Side-chain replacements in a nanobody against phosphoribosylglycinamide formyltransferase

The target is phosphoribosylglycinamide formyltransferase from the Cyanobacteriota/Melainabacteria group, possibly just one domain of it.

Target sequence: MNLGNEIKKLAIDNSVTLTYLAEGISRKKGKHYSVQNLSAKLKKGTANLNELVIIMEILGYKIKFEKEISTKE

Starting nanobody, numbered sequentially along the chain: EVQLVESGGRLVRTGGSLRLSCAASGRTSGIYYIGWFRQAPGKEREVVAAIYSSDDDIWHADFVKGRFTISRDNAKNTVYLQMNSLKPEDTAVYYCAALDVGKGSPSKYYWGQGTQVTVSS

Predicted complex (target, then binder):
Amino acid sequence: MNLGNEIKKLAIDNSVTLTYLAEGISRKKGKHYSVQNLSAKLKKGTANLNELVIIMEILGYKIKFEKEISTKE
Amino acid sequence: EVQLVESGGRLVRTGGSLRLSCAASGRTSGIYYIGWFRQAPGKEREVVAAIYSSDDDIWHADFVKGRFTISRDNAKNTVYLQMNSLKPEDTAVYYCAALDVGKGSPSKYYWGQGTQVTVSS
């Protein structure tokens, strides 16, 4: 699964551009984070875990874990 | 400003195919992407595919992967959604929308009127 594809969906659903996300990441990291860097990472699925948390906060989502119930005996 | 007109929605059987069209007219400068959205009864509107204006990059939602394909004909200023292997859960009103960033902040969607797709079992 490429989680970057789902993040793009959430951005599009909320009328958020990658530029807006990159600006928000820059503020939270305290250093420049280009839209080109963000686009490449989402395309390749290479954003790190800290970046994922920041992106989801900017988009207004929380990350939750659901345990999958095994059907194998 | 940009005006969008969808067409092609109709009743089709499960497993069938359908192509939606979105004709764009008016100002197209400043459009970041054009996307197809859908809204089923009682559900929130959600994007299914988008095509970016600057590099023709495309995006498809995972839940339509391999079944839906977005494309563009620049000569006709038209964006298409090819829908294959249709399922009853694909039943929705499908909207074309353009994200306009050319007039400054905030970014704004311009929406078409929608076209109904109904997939029967």

Every structure and binding outcome here is computed, and nothing has been measured.

Trial 1 makes Y33->A in the binder's CDR1 and Y109->F in CDR3, and is predicted to underperform the starting sequence by a wide margin. Originally, Y33 rests against target I12, while Y109 lies on target S15 and hydrogen bonds to the I12 backbone. Alanine removes the first ring and phenylalanine the second one's hydroxyl. Either loss could explain why the variant has no reliable placement on the target.

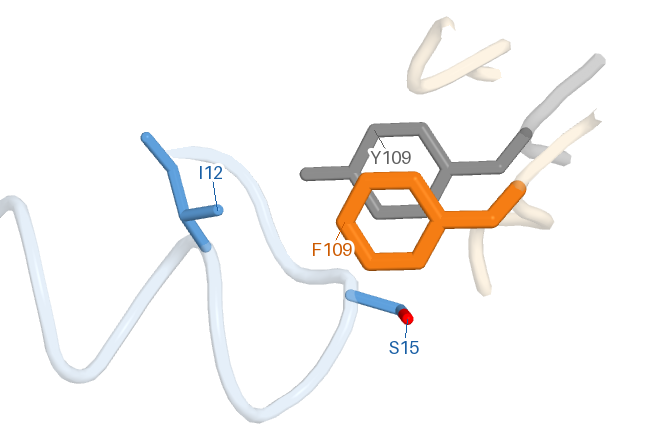
Binder Y109->F near target I12 and S15, with the old side chain gray, the new one orange and target residues blue. Dashes in these pictures mark polar contacts in a single prediction; some don't hold up in repeat predictions, and the text doesn't count them.

Trial 2 pairs Y52->W with W59->E in CDR2, and the computed effect is strongly unfavorable for binding. Y52 only grazes the target, but W59 spreads across target helix residues N5, K8, K9 and I12 and hydrogen bonds to N5. No convincing complex forms. Glutamate probably cannot cover that surface, even with lysines nearby, though added bulk at 52 may also matter.

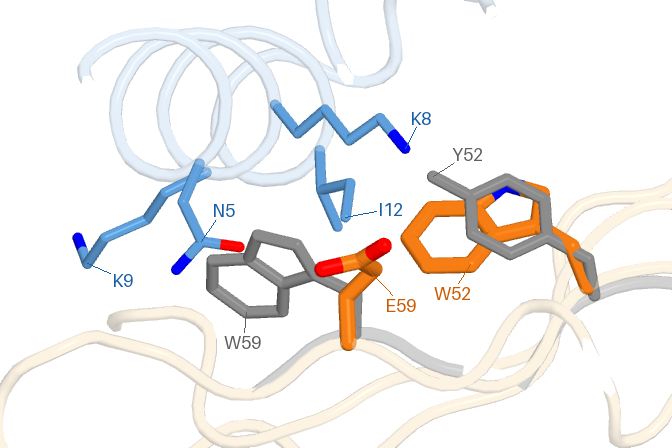
Binder W59->E and Y52->W, overlaid on the earlier pose, with target N5, K8, K9 and I12.

Trial 3, L99->I with Y109->W in CDR3, gives a large predicted affinity loss. Both original residues sit against target S15, and the variant's position is too uncertain to assign contacts. Isoleucine branches closer to the backbone and tryptophan is bulkier, so either might fit this target loop poorly.

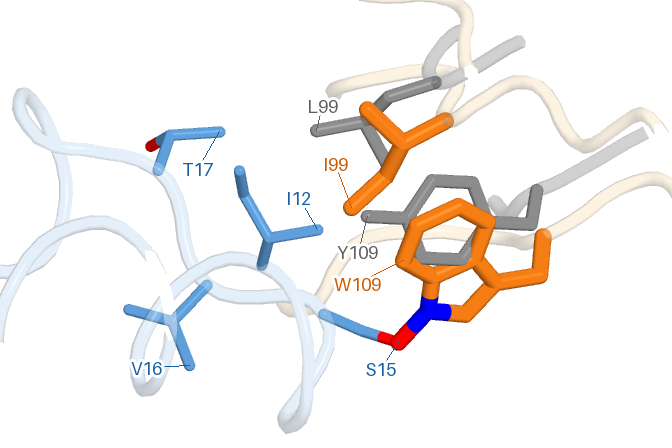
Binder Y109->W and L99->I beside target I12, S15, V16 and T17.

Trial 4 makes S107->T in CDR3 and is modelled as an equivalent binder. Serine brushes target S15 and T17, and threonine only S15, so the extra methyl seems to add little. The salt bridge from binder E46 to target K9 disappears without an evident cost. The starting design remains the parent sequence.

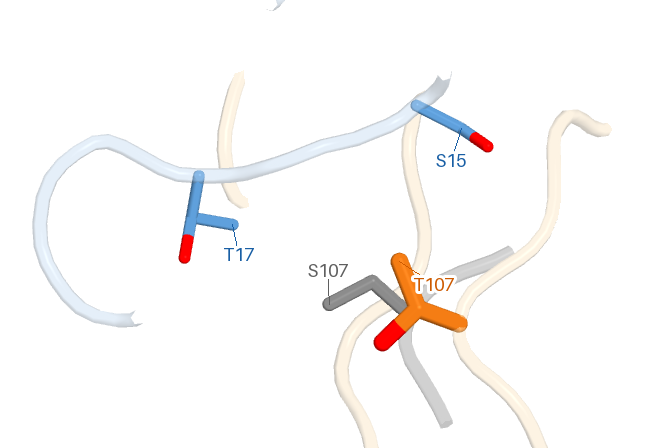
Binder S107->T next to target S15 and T17.

Trial 5, S107->G, roughly matches the parent sequence in predicted binding. Glycine replaces the light side-chain contact with backbone hydrogen bonding to target S15, perhaps because it lets the loop approach more closely. Binder D62 also settles against target N5, and binder S105 against target Y20. These added contacts bring no clear advantage, and glycine is not kept.

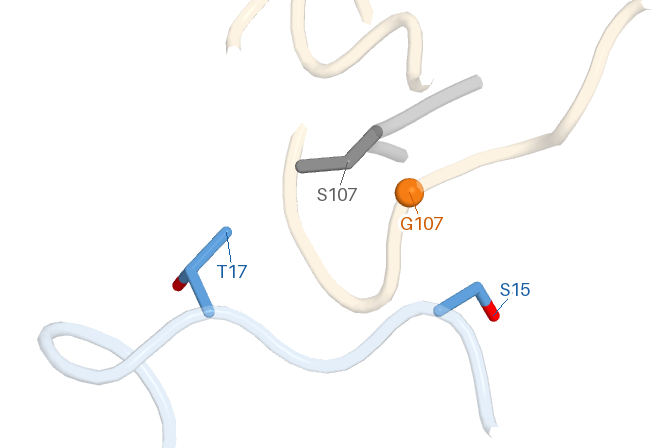
Binder S107->G next to target S15 and T17.

Trial 6 combines S54->E in CDR2 with Y109->R, and the predicted effect is favorable for binding. Position 54 has no lasting target contact before or after. R109 keeps tyrosine's hydrogen bond to the target I12 backbone and adds others to the D13 backbone and to S15. A flexible, positive donor plausibly suits the carbonyls exposed at the end of this helix. Binder Y32 and Y33 also gain hydrogen bonds to the target backbone, at L18 and I12 respectively. The contacts point toward arginine, though the trial does not isolate it. Both replacements enter the parent sequence.

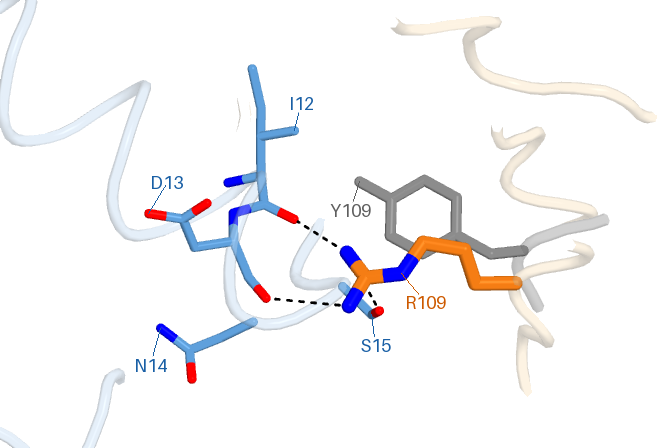
Binder Y109->R with target I12, D13, N14 and S15.

Trial 7, Y32->N in CDR1 with R109->Y, shows a steep loss of predicted affinity. In the parent sequence, Y32 lies against target T17 and bonds to the L18 backbone, a span asparagine may be too short to cover. Restoring tyrosine at 109 also removes arginine's charge and donor groups. With no dependable complex to inspect, the loss cannot be apportioned.

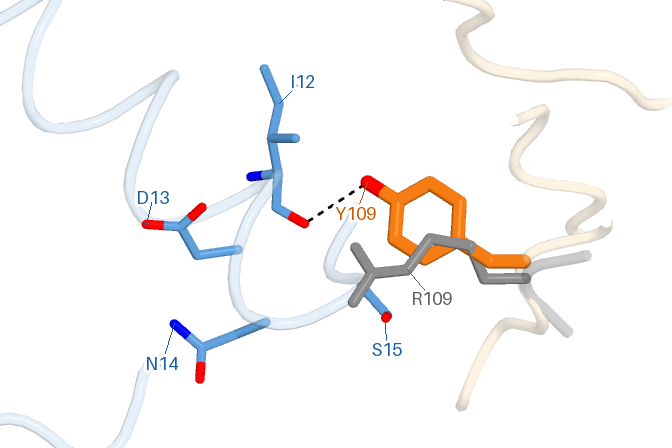
Binder R109->Y with target I12, D13, N14 and S15.

Trial 8 makes Y32->L and Y33->W, and the prediction is a severely impaired binder. The two tyrosines cover target T17 and I12 and hydrogen bond to the target backbone. Leucine has no polar group to continue that bonding, and tryptophan may crowd I12. Both explanations are tentative, since the variant finds no clear binding position.

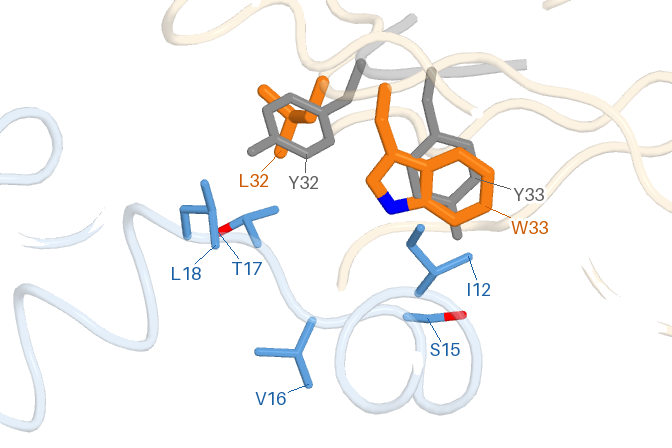
Binder Y32->L and Y33->W near target I12, S15, V16, T17 and L18.

Trial 9, Y52->Q with R109->T, is expected to bind far less well than the parent sequence. Y52 has only glancing contact with target K8 and I12, whereas R109 bonds to target I12, D13 and S15. Threonine likely lacks the reach for that job, but the variant cannot be placed reliably and glutamine may share the blame.

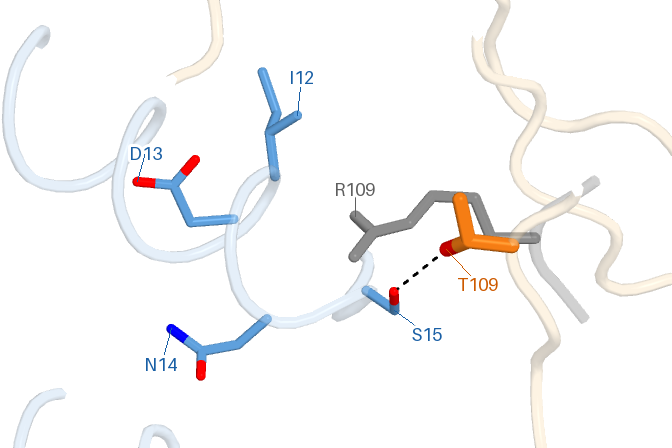
Binder R109->T with target I12, D13, N14 and S15.

Trial 10 joins Y32->L to W59->H and is computed to be very unfavorable for binding. Leucine cannot reproduce the tyrosine's bond to target L18, and histidine offers much less surface than tryptophan to the target helix from N5 to I12. No credible complex emerges. Being aromatic may not be enough at 59, although histidine is not tested alone.

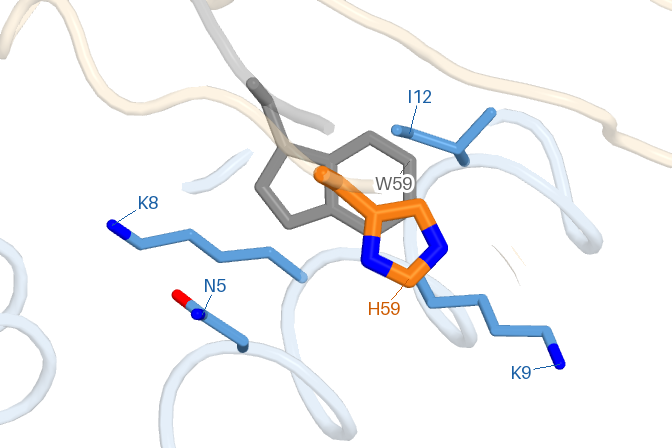
Binder W59->H against target N5, K8, K9 and I12.

Trial 11, Y33->L with S107->T, brings a predicted affinity gain. L33 gives up the hydrogen bond to the target I12 backbone but still presses against that residue, and T107 skims target T17 as well as S15. Elsewhere, binder E46 now packs against target K9, and binder Y52 against target K8. Since S107->T was neutral in an earlier background, a better hydrophobic fit at 33 is a reasonable but unproven explanation. Both replacements are carried forward.

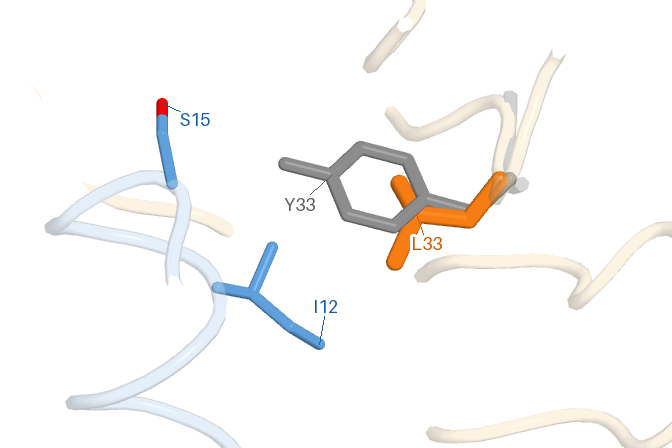
Binder Y33->L near target I12 and S15.

Trial 12 makes R109->K alone and is modelled as an improved binder. Lysine bonds to the same target partners as arginine, the I12 and D13 backbone and S15, so the contacts do not explain the gain. Its compact charged tip may simply sit more comfortably at the helix end. K109 joins the parent sequence.

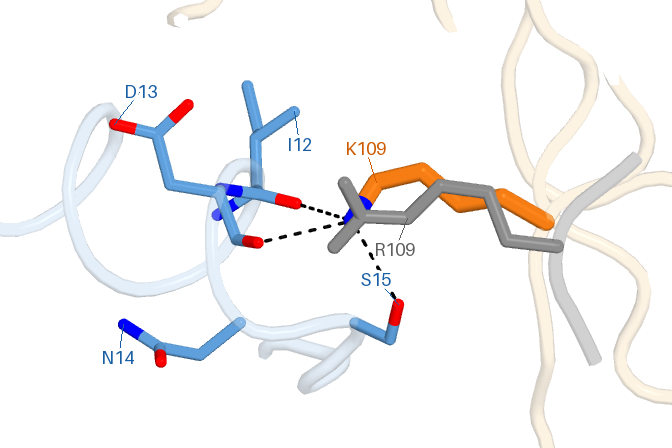
Binder R109->K with target I12, D13, N14 and S15.

Trial 13, L99->S with K103->P in CDR3, falls far short of the parent sequence in predicted binding. Serine removes most of the side chain that leans on target S15. K103 has no persistent target contact, but proline restricts the backbone and could reshape the loop. Either might account for the lack of a well-defined complex.

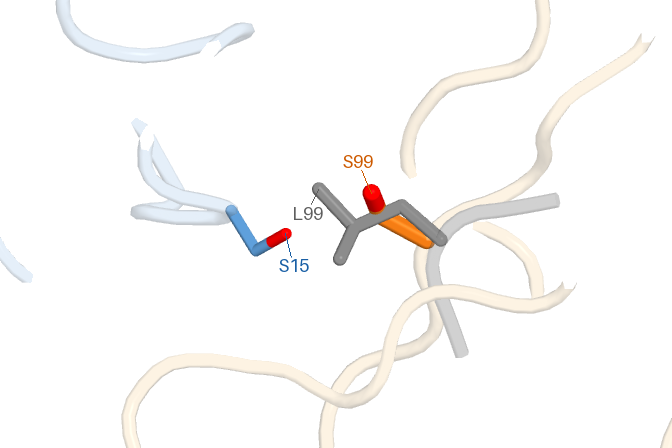
Binder L99->S beside target S15.

Trial 14 combines Y32->F with V101->A in CDR3, and the expected effect on binding is strongly unfavorable. F32 lies across target S15, V16 and T17 but has no hydroxyl to bond to the L18 backbone. Position 101 stays in faint contact with target T17. Farther away, target K9 loses its packing with binder E46 and F63 and its salt bridge to E46. The hydroxyl may help orient the whole binder, though alanine's part cannot be excluded.

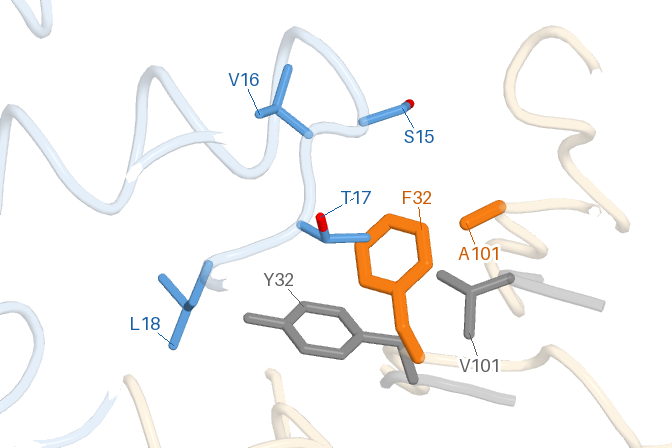
Binder Y32->F and V101->A near target S15, V16, T17 and L18.

Trial 15, E54->S with K109->R, gives a predicted affinity loss. Position 54 still makes no stable contact, and arginine retains lysine's hydrogen-bond partners, but binder F37 no longer rests on target I12. The result agrees with the preference for lysine in trial 12 and leaves the value of E54 unsettled.

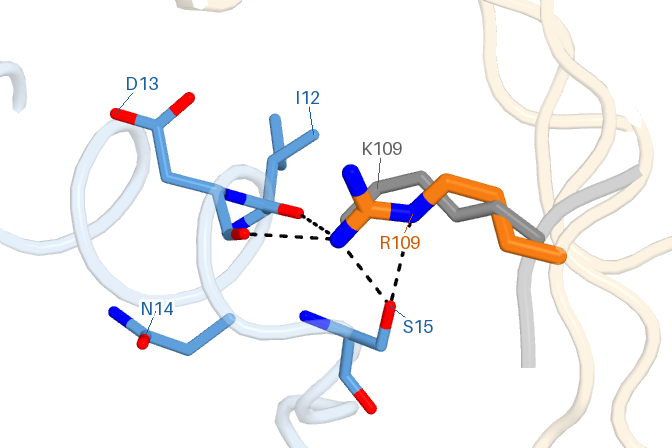
Binder K109->R with target I12, D13, N14 and S15.

Trial 16 makes D57->W in CDR2 and K109->N, yielding a greatly impaired binder in the prediction. D57 forms a salt bridge with target K8 in the parent sequence, which a bulky, neutral tryptophan cannot maintain. Asparagine lacks both the charge and the length that lysine brings to target I12, D13 and S15. The variant has no trustworthy pose, and both changes are suspects.

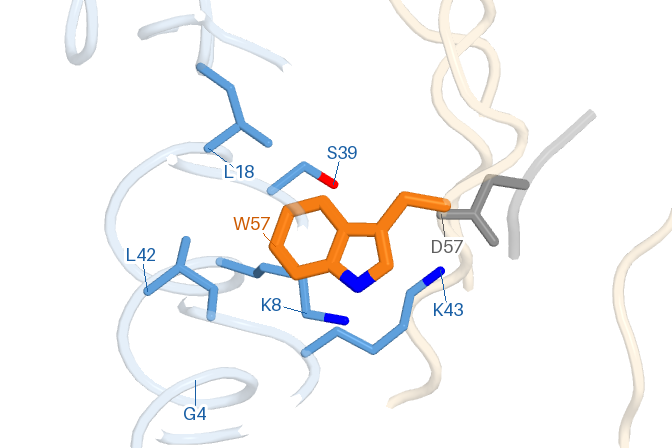
Binder D57->W among target G4, K8, L18, S39, L42 and K43.

Trial 17, L33->I with Y52->N, is predicted to underperform the parent sequence badly. Beforehand, L33 sits on target I12 and Y52 against target K8, and afterward the binding position is unresolved. Isoleucine changes the shape of the first contact, while asparagine removes a ring suited to lying along lysine's hydrocarbon stem. Either could undermine the packing.

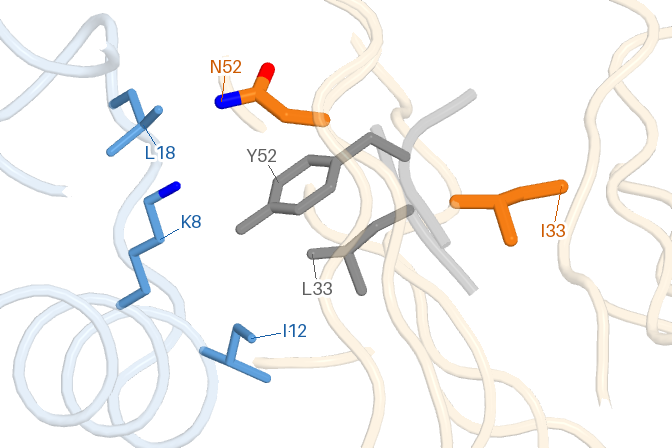
Binder Y52->N and L33->I near target K8, I12 and L18.

Trial 18 makes I34->M in CDR1, and the modelled effect is unfavorable for binding. Neither residue holds a contact with the target, yet binder E46 and F63 lose their packing against target K9, and the E46 salt bridge goes too. The effect is presumably indirect, perhaps through altered packing within the nanobody. I34 stays.

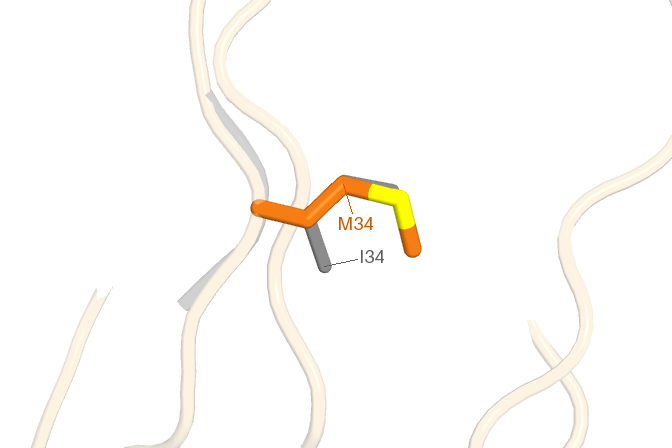
Binder I34->M, with no target residue close enough to draw.

The best design overall comes from trial 12 and carries Y33->L, S54->E, S107->T and Y109->K. It is predicted to bind far better than the starting nanobody, with moderate confidence in its modelled interface.

Final sequence: EVQLVESGGRLVRTGGSLRLSCAASGRTSGIYLIGWFRQAPGKEREVVAAIYSEDDDIWHADFVKGRFTISRDNAKNTVYLQMNSLKPEDTAVYYCAALDVGKGSPTKKYWGQGTQVTVSS

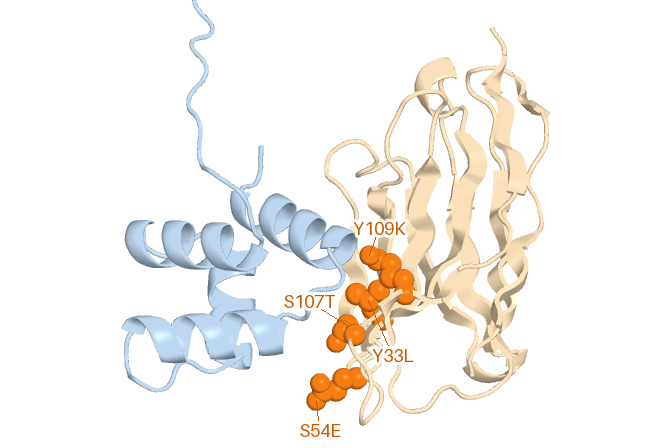
The final complex, with the target pale blue, the binder pale orange and side chains that differ from the start as orange spheres.

The predictions favor a binder that covers the target helix from N5 to D13 with hydrophobic and aromatic side chains. Binder W59 spans much of that face, supported by L33 and F37 on target I12, V47 on K9 and I12, Y52 on K8 and F63 on K9. The binder's acidic D57 and E46 pair with target K8 and K9, while binder H60 and D62 hydrogen bond to target N5. The framework residues among these (37, 46, 47, 60, 62 and 63) are never replaced, so their roles rest on modelled contacts alone.

At the helix end and the following loop, the predictions favor a long, positive hydrogen-bond donor at binder position 109, with lysine ahead of arginine. They also support keeping tyrosine at 32 to reach the target L18 backbone and leucine at 99 against target S15. Position 107 tolerates the small residues tried. They disfavor methionine at 34 and, on the weaker evidence of paired replacements, shrinking W59, Y52 or L99, removing the Y32 hydroxyl or D57 charge, putting alanine, isoleucine or tryptophan at 33, and making 109 short or aromatic.